A nanobody against a bacterial cupin domain

Target, a bacterial cupin type-2 domain-containing protein: MKTATEVVKLDHVISDLLPSCQTGSVEVQRDIPHHEHEPHTHPCDELLHVIRGSITFYIDGEPFTCFKGDRLSLKRNTPHSSKAGPNGCTYVIAVLKS

Starting nanobody: QVQLVESGGGLVQAGGSLRLACIASGRTFSTYSMAWFRQAPGKEREFVAAINRRGNVTYYGESVKGRFTISRDNAKNTVYLQMNRLKPEDTAVYFCAARLGRGYSANRPEGYEFWGQGTQVTVSS

Predicted structure:
Amino acid sequence: MKTATEVVKLDHVISDLLPSCQTGSVEVQRDIPHHEHEPHTHPCDELLHVIRGSITFYIDGEPFTCFKGDRLSLKRNTPHSSKAGPNGCTYVIAVLKS
Amino acid sequence: QVQLVESGGGLVQAGGSLRLACIASGRTFSTYSMAWFRQAPGKEREFVAAINRRGNVTYYGESVKGRFTISRDNAKNTVYLQMNRLKPEDTAVYFCAARLGRGYSANRPEGYEFWGQGTQVTVSS
């Protein structure tokens, strides 16, 4: 049985990423296999949660390879780049506005 | 060359909290990325959390996300693990680890050059 469970799982992920007392937004990102994002920064703190596949984030040259279920917290204004794994990556980005 | 000493382990009831500390001795603590791993009897060593040298990136394994927080204080050469809402399955020896290398992902124990001796955490029901 997967119908109600699938809906509840999404609600649970969103609630974990944006607790009721936290203003923000949630974005879903899909990167195709081996897709690269050039070095950049974001003006808000971000919490990333991998749904499917894998992605490696590089911060100061240090790799953080995230797989399904892994979570990475990134302070605002942190330069980073990324490369999706051989099966691509679908991940959720919670943007924490405050 | 760095030596790592963990402290703060102990016995706690389910639902409780503990804070582990790992004090580094030696030169240039601020150049090391730090992590916590744990090992329960009969199980493989499991990644818990990692923090980069500046402390602006933290990374958590699925089993502890939302409950544990890693932090560091470079002035005190210390890395911390705040453990909240503890469960019996969190019972393990907790190891602090340090690395300079960048050839492995932060969740791979093979990438860590220096390890503490561990501190026991026991969570009773």

The site ran mainly from Ile59 to Thr78 of the target, a stretch of strands and loops. The nanobody's CDR2 and adjoining framework paired backbone to backbone with target Arg71, Ser73 and Lys75 and covered a hydrophobic patch around Phe64. CDR3 lay along target Pro63 to Thr65, and nanobody arginines met the target's acidic Asp60 and Glu62. Nanobody residues are numbered sequentially, without an antibody numbering scheme.

All structures and outcomes here come from prediction, and no affinity was measured. Each variant was made from, and compared with, the best design up to that point, called the working design.

The first variant carried Y59E in CDR2. Nanobody Tyr59 rested against target Phe64, Cys66 and Asp70 and hydrogen-bonded to Asp70 and the Thr65 backbone. The modelled interface deteriorated sharply, and no reliable binding geometry emerged. Glutamate probably suited the site poorly because it removed the aromatic surface and brought a negative charge close to Asp70.

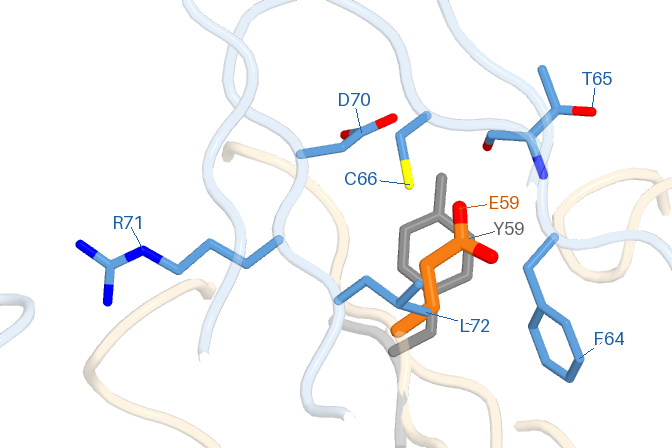
Y59E beside target Phe64, Cys66 and Asp70, with the old side chain in gray, the new one in orange and target residues in blue. Throughout, dashed lines are the polar contacts of just the one model drawn; the text follows the consensus of the predictions, so the two can differ.

S33G and T58D came next, together. In the nanobody, Ser33 of CDR1 hydrogen-bonded to target Glu62, while Thr58 of CDR2 paired its backbone with target Ser73. This variant scored far below the working design and could not be placed with confidence. Glycine has no hydroxyl to offer Glu62, and aspartate generally favors strands less than threonine does, so either mutation could have been responsible.

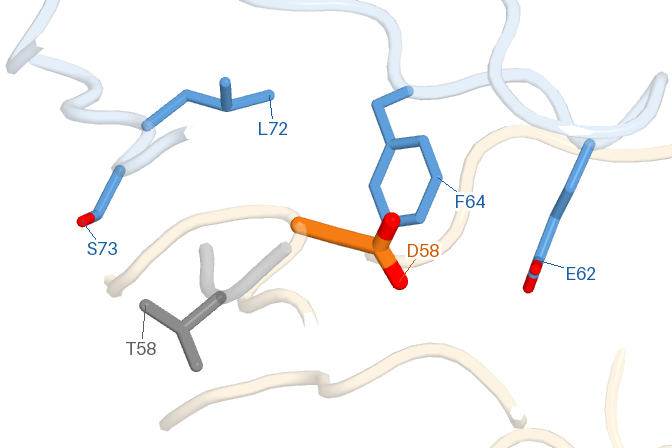
T58D near target Leu72 and Ser73, with the variant laid onto the earlier design's pose.

Another variant combined N52F in CDR2 with S105D in CDR3. Asn52 only grazed target Ile59, Asp60, Glu62 and Phe64, whereas Ser105 lay against target Thr65 and hydrogen-bonded to its backbone. The pair was predicted to destabilize the complex severely, leaving its arrangement uncertain. A phenyl ring may have been too large for position 52, or aspartate unable to replace the serine's bond.

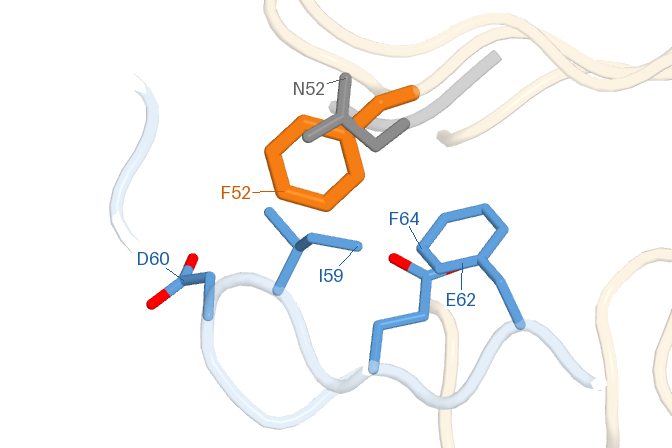
N52F among target Ile59, Asp60, Glu62 and Phe64.

S105G, tested alone, removed the side chain that contacted target Thr65. It was predicted to impair binding greatly and gave no dependable model of the complex. The small serine side chain therefore appeared important, although the added flexibility of glycine may also have unsettled CDR3.

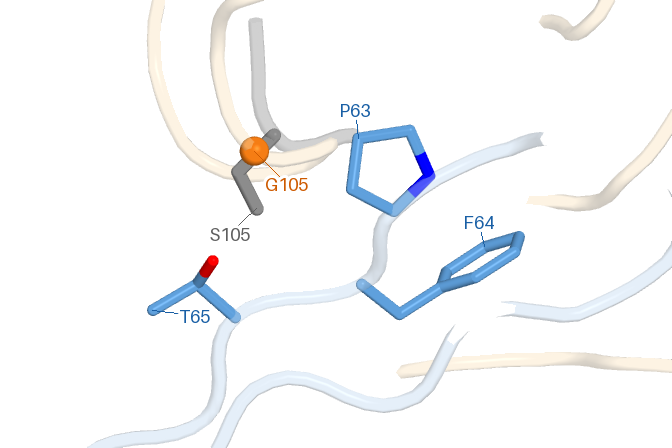
S105G beside target Pro63, Phe64 and Thr65.

Two CDR3 mutations, Y104W and A106S, flanked that serine. Tyr104 made only a glancing contact with target Pro63, while Ala106 formed a backbone hydrogen bond with Pro63 and sat against target Phe64. The variant scored far lower, with no trustworthy placement. A polar hydroxyl against Phe64 or a bulkier ring in the loop could each explain this.

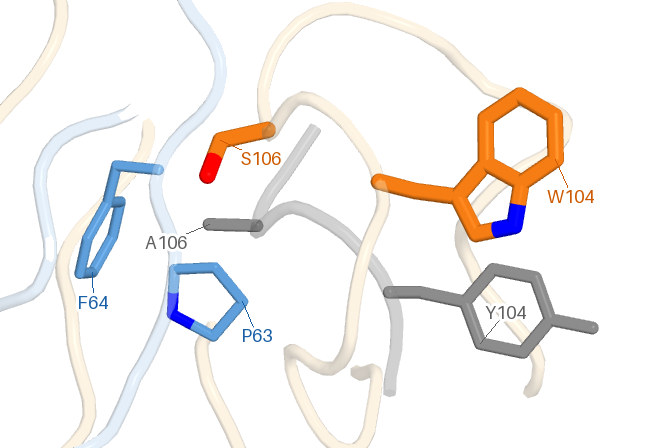
A106S and Y104W near target Pro63 and Phe64.

T58S removed a methyl group from the CDR2 residue whose backbone paired with target Ser73. The modelled interface improved, and this variant became the working design. Ser58 made the same backbone bond, so the contacts did not explain the gain.

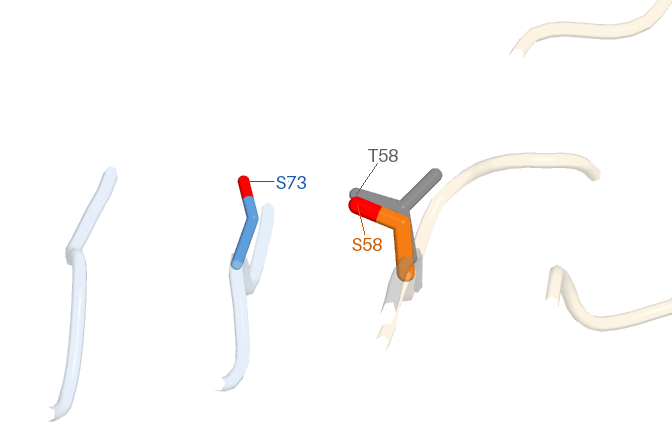
T58S opposite target Ser73.

V57I added one carbon to the neighboring nanobody residue, which nestled against target Ile59, Phe64 and Leu72. Conservative as it was, the mutation was predicted to destabilize the complex badly, and the nanobody's position became uncertain. Since isoleucine is also hydrophobic and branched, the likely problem was size, with valine already filling the available space.

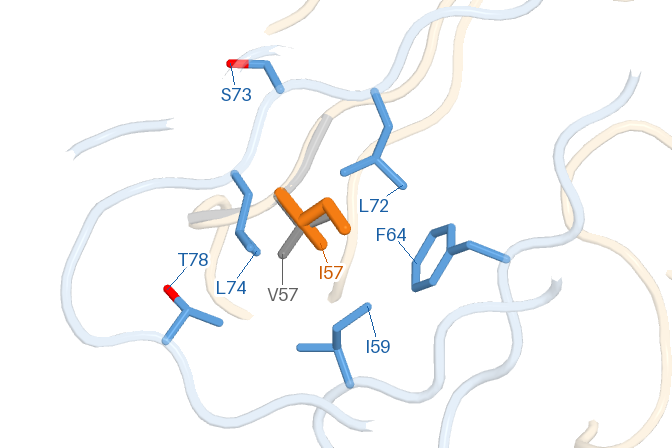
V57I amid target Ile59, Phe64, Leu72 and Leu74.

R54K in CDR2 was paired with A106P in CDR3. Arg54 formed a salt bridge with target Asp60, and Ala106 contacted target Pro63 and Phe64. The modelled interface deteriorated greatly. Lys54 kept the salt bridge and Pro106 still touched Phe64, but the backbone bond to Pro63 disappeared. Nanobody Ser105 also lost its contacts with target Thr65, and Arg99 no longer nestled against target Glu62. Proline lacks an amide hydrogen and restricts the backbone, making it the likelier cause, though it was not tested alone.

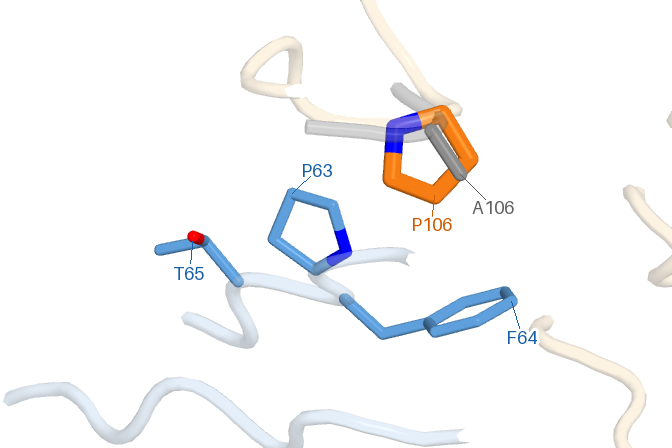
A106P beside target Pro63, Phe64 and Thr65.

S105G was then tried on the design carrying Ser58, again removing the side chain that met target Thr65. It scored far below the working design and once more lacked a credible binding geometry. The apparent need for this serine thus held in both backgrounds.

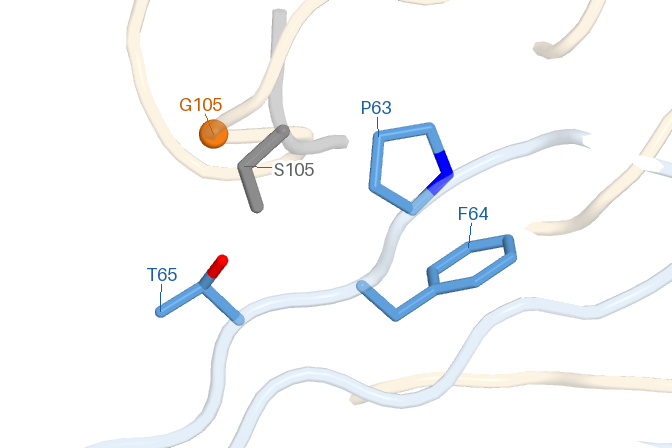
S105G with target Pro63, Phe64 and Thr65.

N56Y altered a CDR2 residue that lay against target Lys75, paired with its backbone and hydrogen-bonded to target Thr78. The mutation was predicted to impair binding. Tyr56 preserved the Lys75 contacts and leaned on Thr78, but the hydrogen bond to Thr78 was gone. Contact with the ring apparently did not make up for that polar interaction.

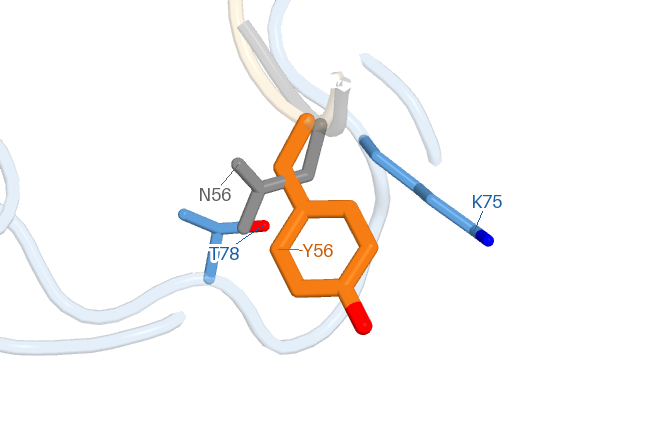
N56Y next to target Lys75 and Thr78.

V57M was combined with R102H in CDR3. Val57 occupied the patch formed by target Ile59, Phe64 and Leu72, and Arg102 lay along target Gly61 and Glu62. The modelled interface deteriorated steeply, and no convincing complex was obtained. Methionine may have crowded the patch, as isoleucine seemed to, but replacing a positive charge beside Glu62 could also have contributed.

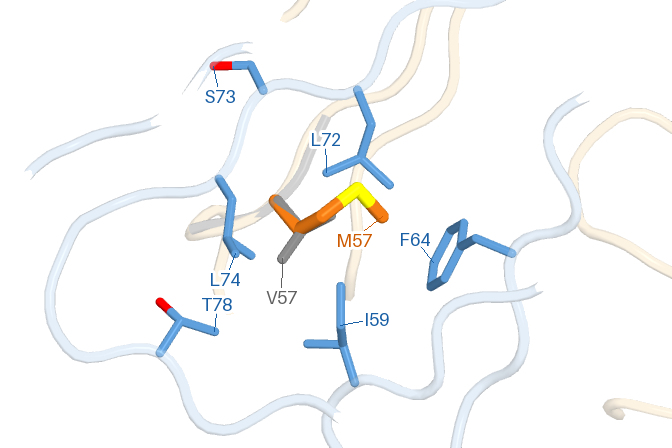
V57M facing target Ile59, Phe64 and Leu72.

R99K and Y104L both changed CDR3. Arg99 lay against target Glu62 and formed a salt bridge with it, while Tyr104 just brushed target Pro63. The variant scored above the working design, and both mutations were carried forward. Lys99 retained the salt bridge without the additional packing, and Leu104 remained peripheral. The charge pair evidently did not require arginine, but the contacts neither explained the gain nor assigned it to one mutation.

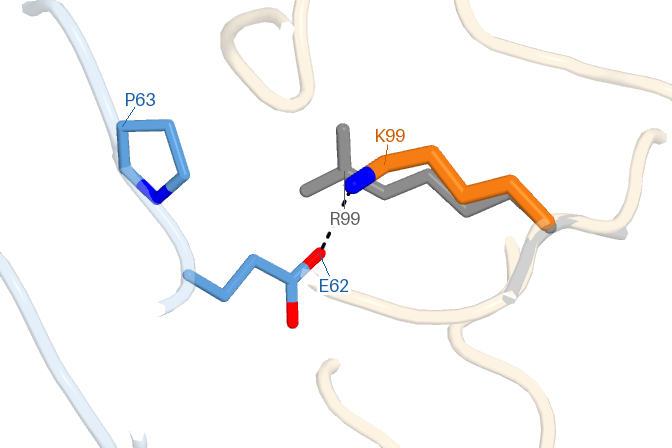
R99K near target Glu62 and Pro63.

Y59G in CDR2 and G103P in CDR3 followed. Tyr59 still spanned target Phe64, Cys66 and Asp70, and Gly103 only skimmed target Pro63. Together they were predicted to impair binding severely, with the docking left unresolved. Loss of the aromatic ring was a plausible cause, as with Y59E, though proline may also have distorted the loop.

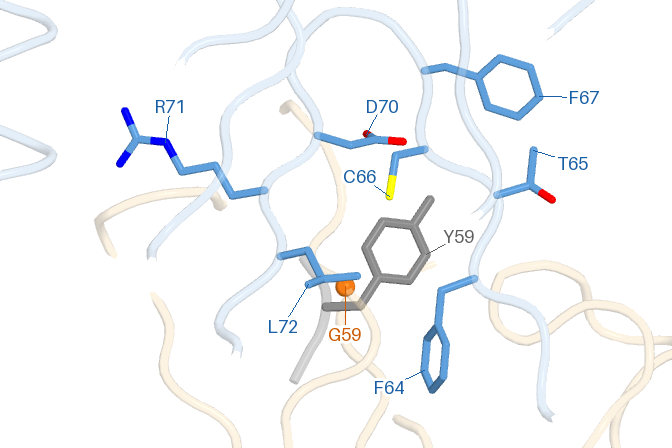
Y59G near target Phe64, Cys66 and Asp70, with the variant laid onto the earlier design's pose.

S105N put a larger polar group in place of the serine that touched target Thr65 and bonded to its backbone. The variant scored far below the working design. Asn105 did hydrogen-bond to Thr65, but no longer to its backbone, and the snug contact was lost. Taken with the glycine variants, this suggested that both the size and the reach of serine mattered.

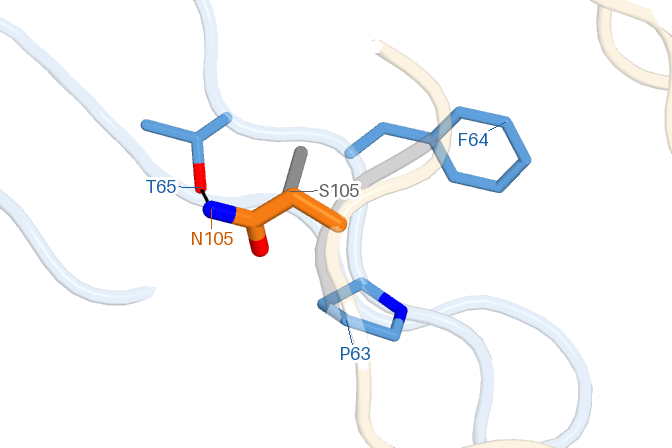
S105N beside target Phe64 and Thr65.

N52K was introduced with S58T, which restored the original threonine. Asn52 lightly contacted target Ile59, Asp60, Glu62 and Phe64, and Ser58 paired with target Ser73. The combination was predicted to destabilize the complex greatly and yielded no reliable arrangement. Threonine had been accommodated in the starting design, so suspicion fell more on lysine, which may have been too long despite the nearby acids.

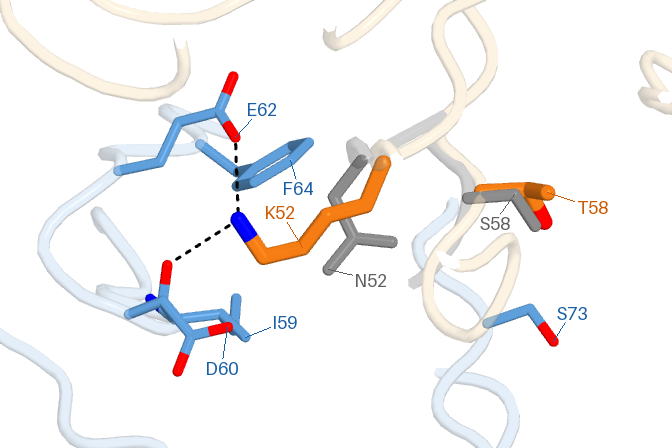
N52K and S58T with target Ile59, Asp60, Glu62, Phe64 and Ser73.

S58G and Y59F changed adjacent CDR2 residues. Ser58 paired with the target Ser73 backbone, and Tyr59 combined its ring contacts with hydrogen bonds to target Thr65 and Asp70. The modelled interface improved, and the working design took both mutations. Gly58 kept the pairing and gained a further bond from its backbone to Ser73. Phe59 lost the tyrosine's hydrogen bonds but touched target Leu72 as well as Phe64, Cys66 and Asp70. Either mutation may have supplied the gain, but in this combination the hydroxyl was dispensable.

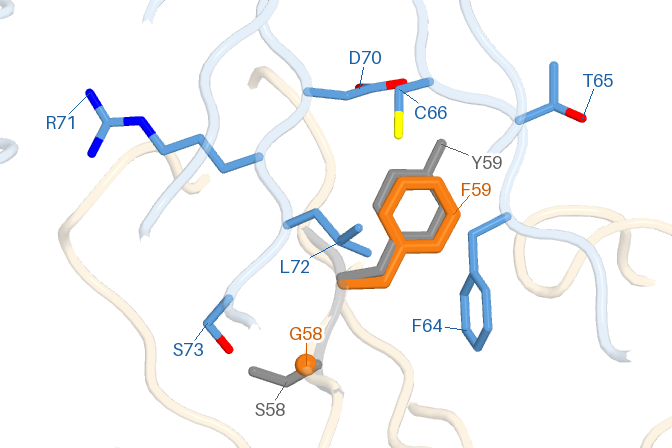
Y59F and S58G against target Phe64, Cys66, Asp70, Leu72 and Ser73.

V57L was tested with G103D. Val57 sat against target Ile59, Phe64 and Leu72, and Gly103 lay at the margin of target Pro63. The variant scored far lower and could not be docked convincingly. Leucine fitted the pattern of larger residues faring poorly at position 57, although aspartate might also have strained CDR3 or been repelled by the acidic surface.

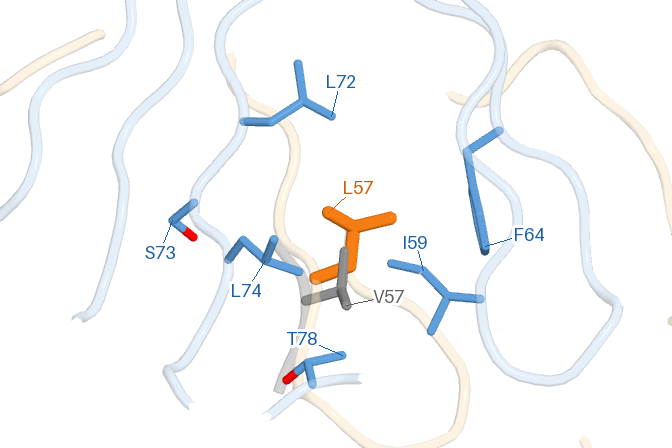
V57L among target Ile59, Phe64, Leu72 and Leu74.

S33T added a methyl group to the CDR1 serine that hydrogen-bonded to target Glu62. Predicted binding was essentially unchanged, and the working design kept serine. Thr33 maintained the bond and also pressed against Glu62, suggesting that the methyl was tolerated but added little.

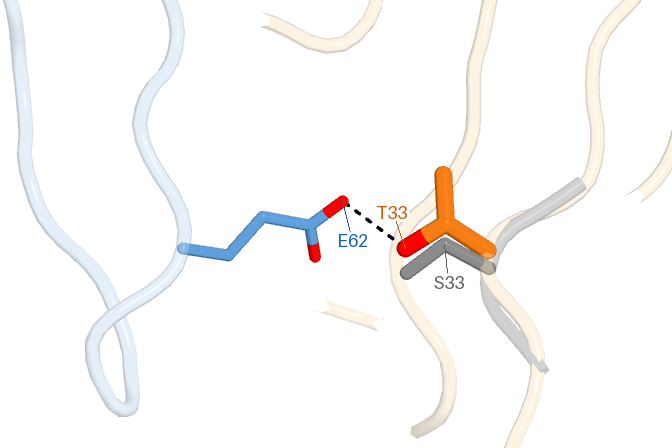
S33T beside target Glu62.

The best design overall carried T58G (reached by way of serine), Y59F, R99K and Y104L. It scored far above the starting nanobody, and its interface was modelled with confidence.

Final nanobody: QVQLVESGGGLVQAGGSLRLACIASGRTFSTYSMAWFRQAPGKEREFVAAINRRGNVGFYGESVKGRFTISRDNAKNTVYLQMNRLKPEDTAVYFCAAKLGRGLSANRPEGYEFWGQGTQVTVSS

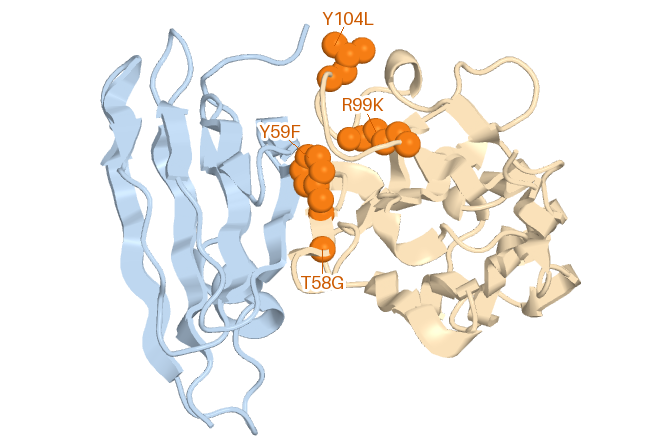
The whole final complex, with the target in pale blue, the nanobody in pale orange and the side chains that differ from the start as orange spheres.

Against this target, the predictions favor a binder that pairs its backbone with the target at Pro63, Arg71, Ser73 and Lys75 and fits closely over the patch around Phe64. On the nanobody, that means valine at 57, a small residue at 58, an aromatic ring at 59 and alanine at 106. The favored polar groups are Asn56 for target Thr78, Ser105 for the target Thr65 backbone, a positive charge at 54 for target Asp60, and both a positive charge at 99 and a small hydroxyl side chain at 33 for target Glu62. The predictions argue against enlarging Val57, removing the ring at 59 or replacing Ser105. Less certainly, because these mutations came only in pairs, they also disfavor bulky residues at 52, proline or serine at 106, and proline or aspartate in place of Gly103.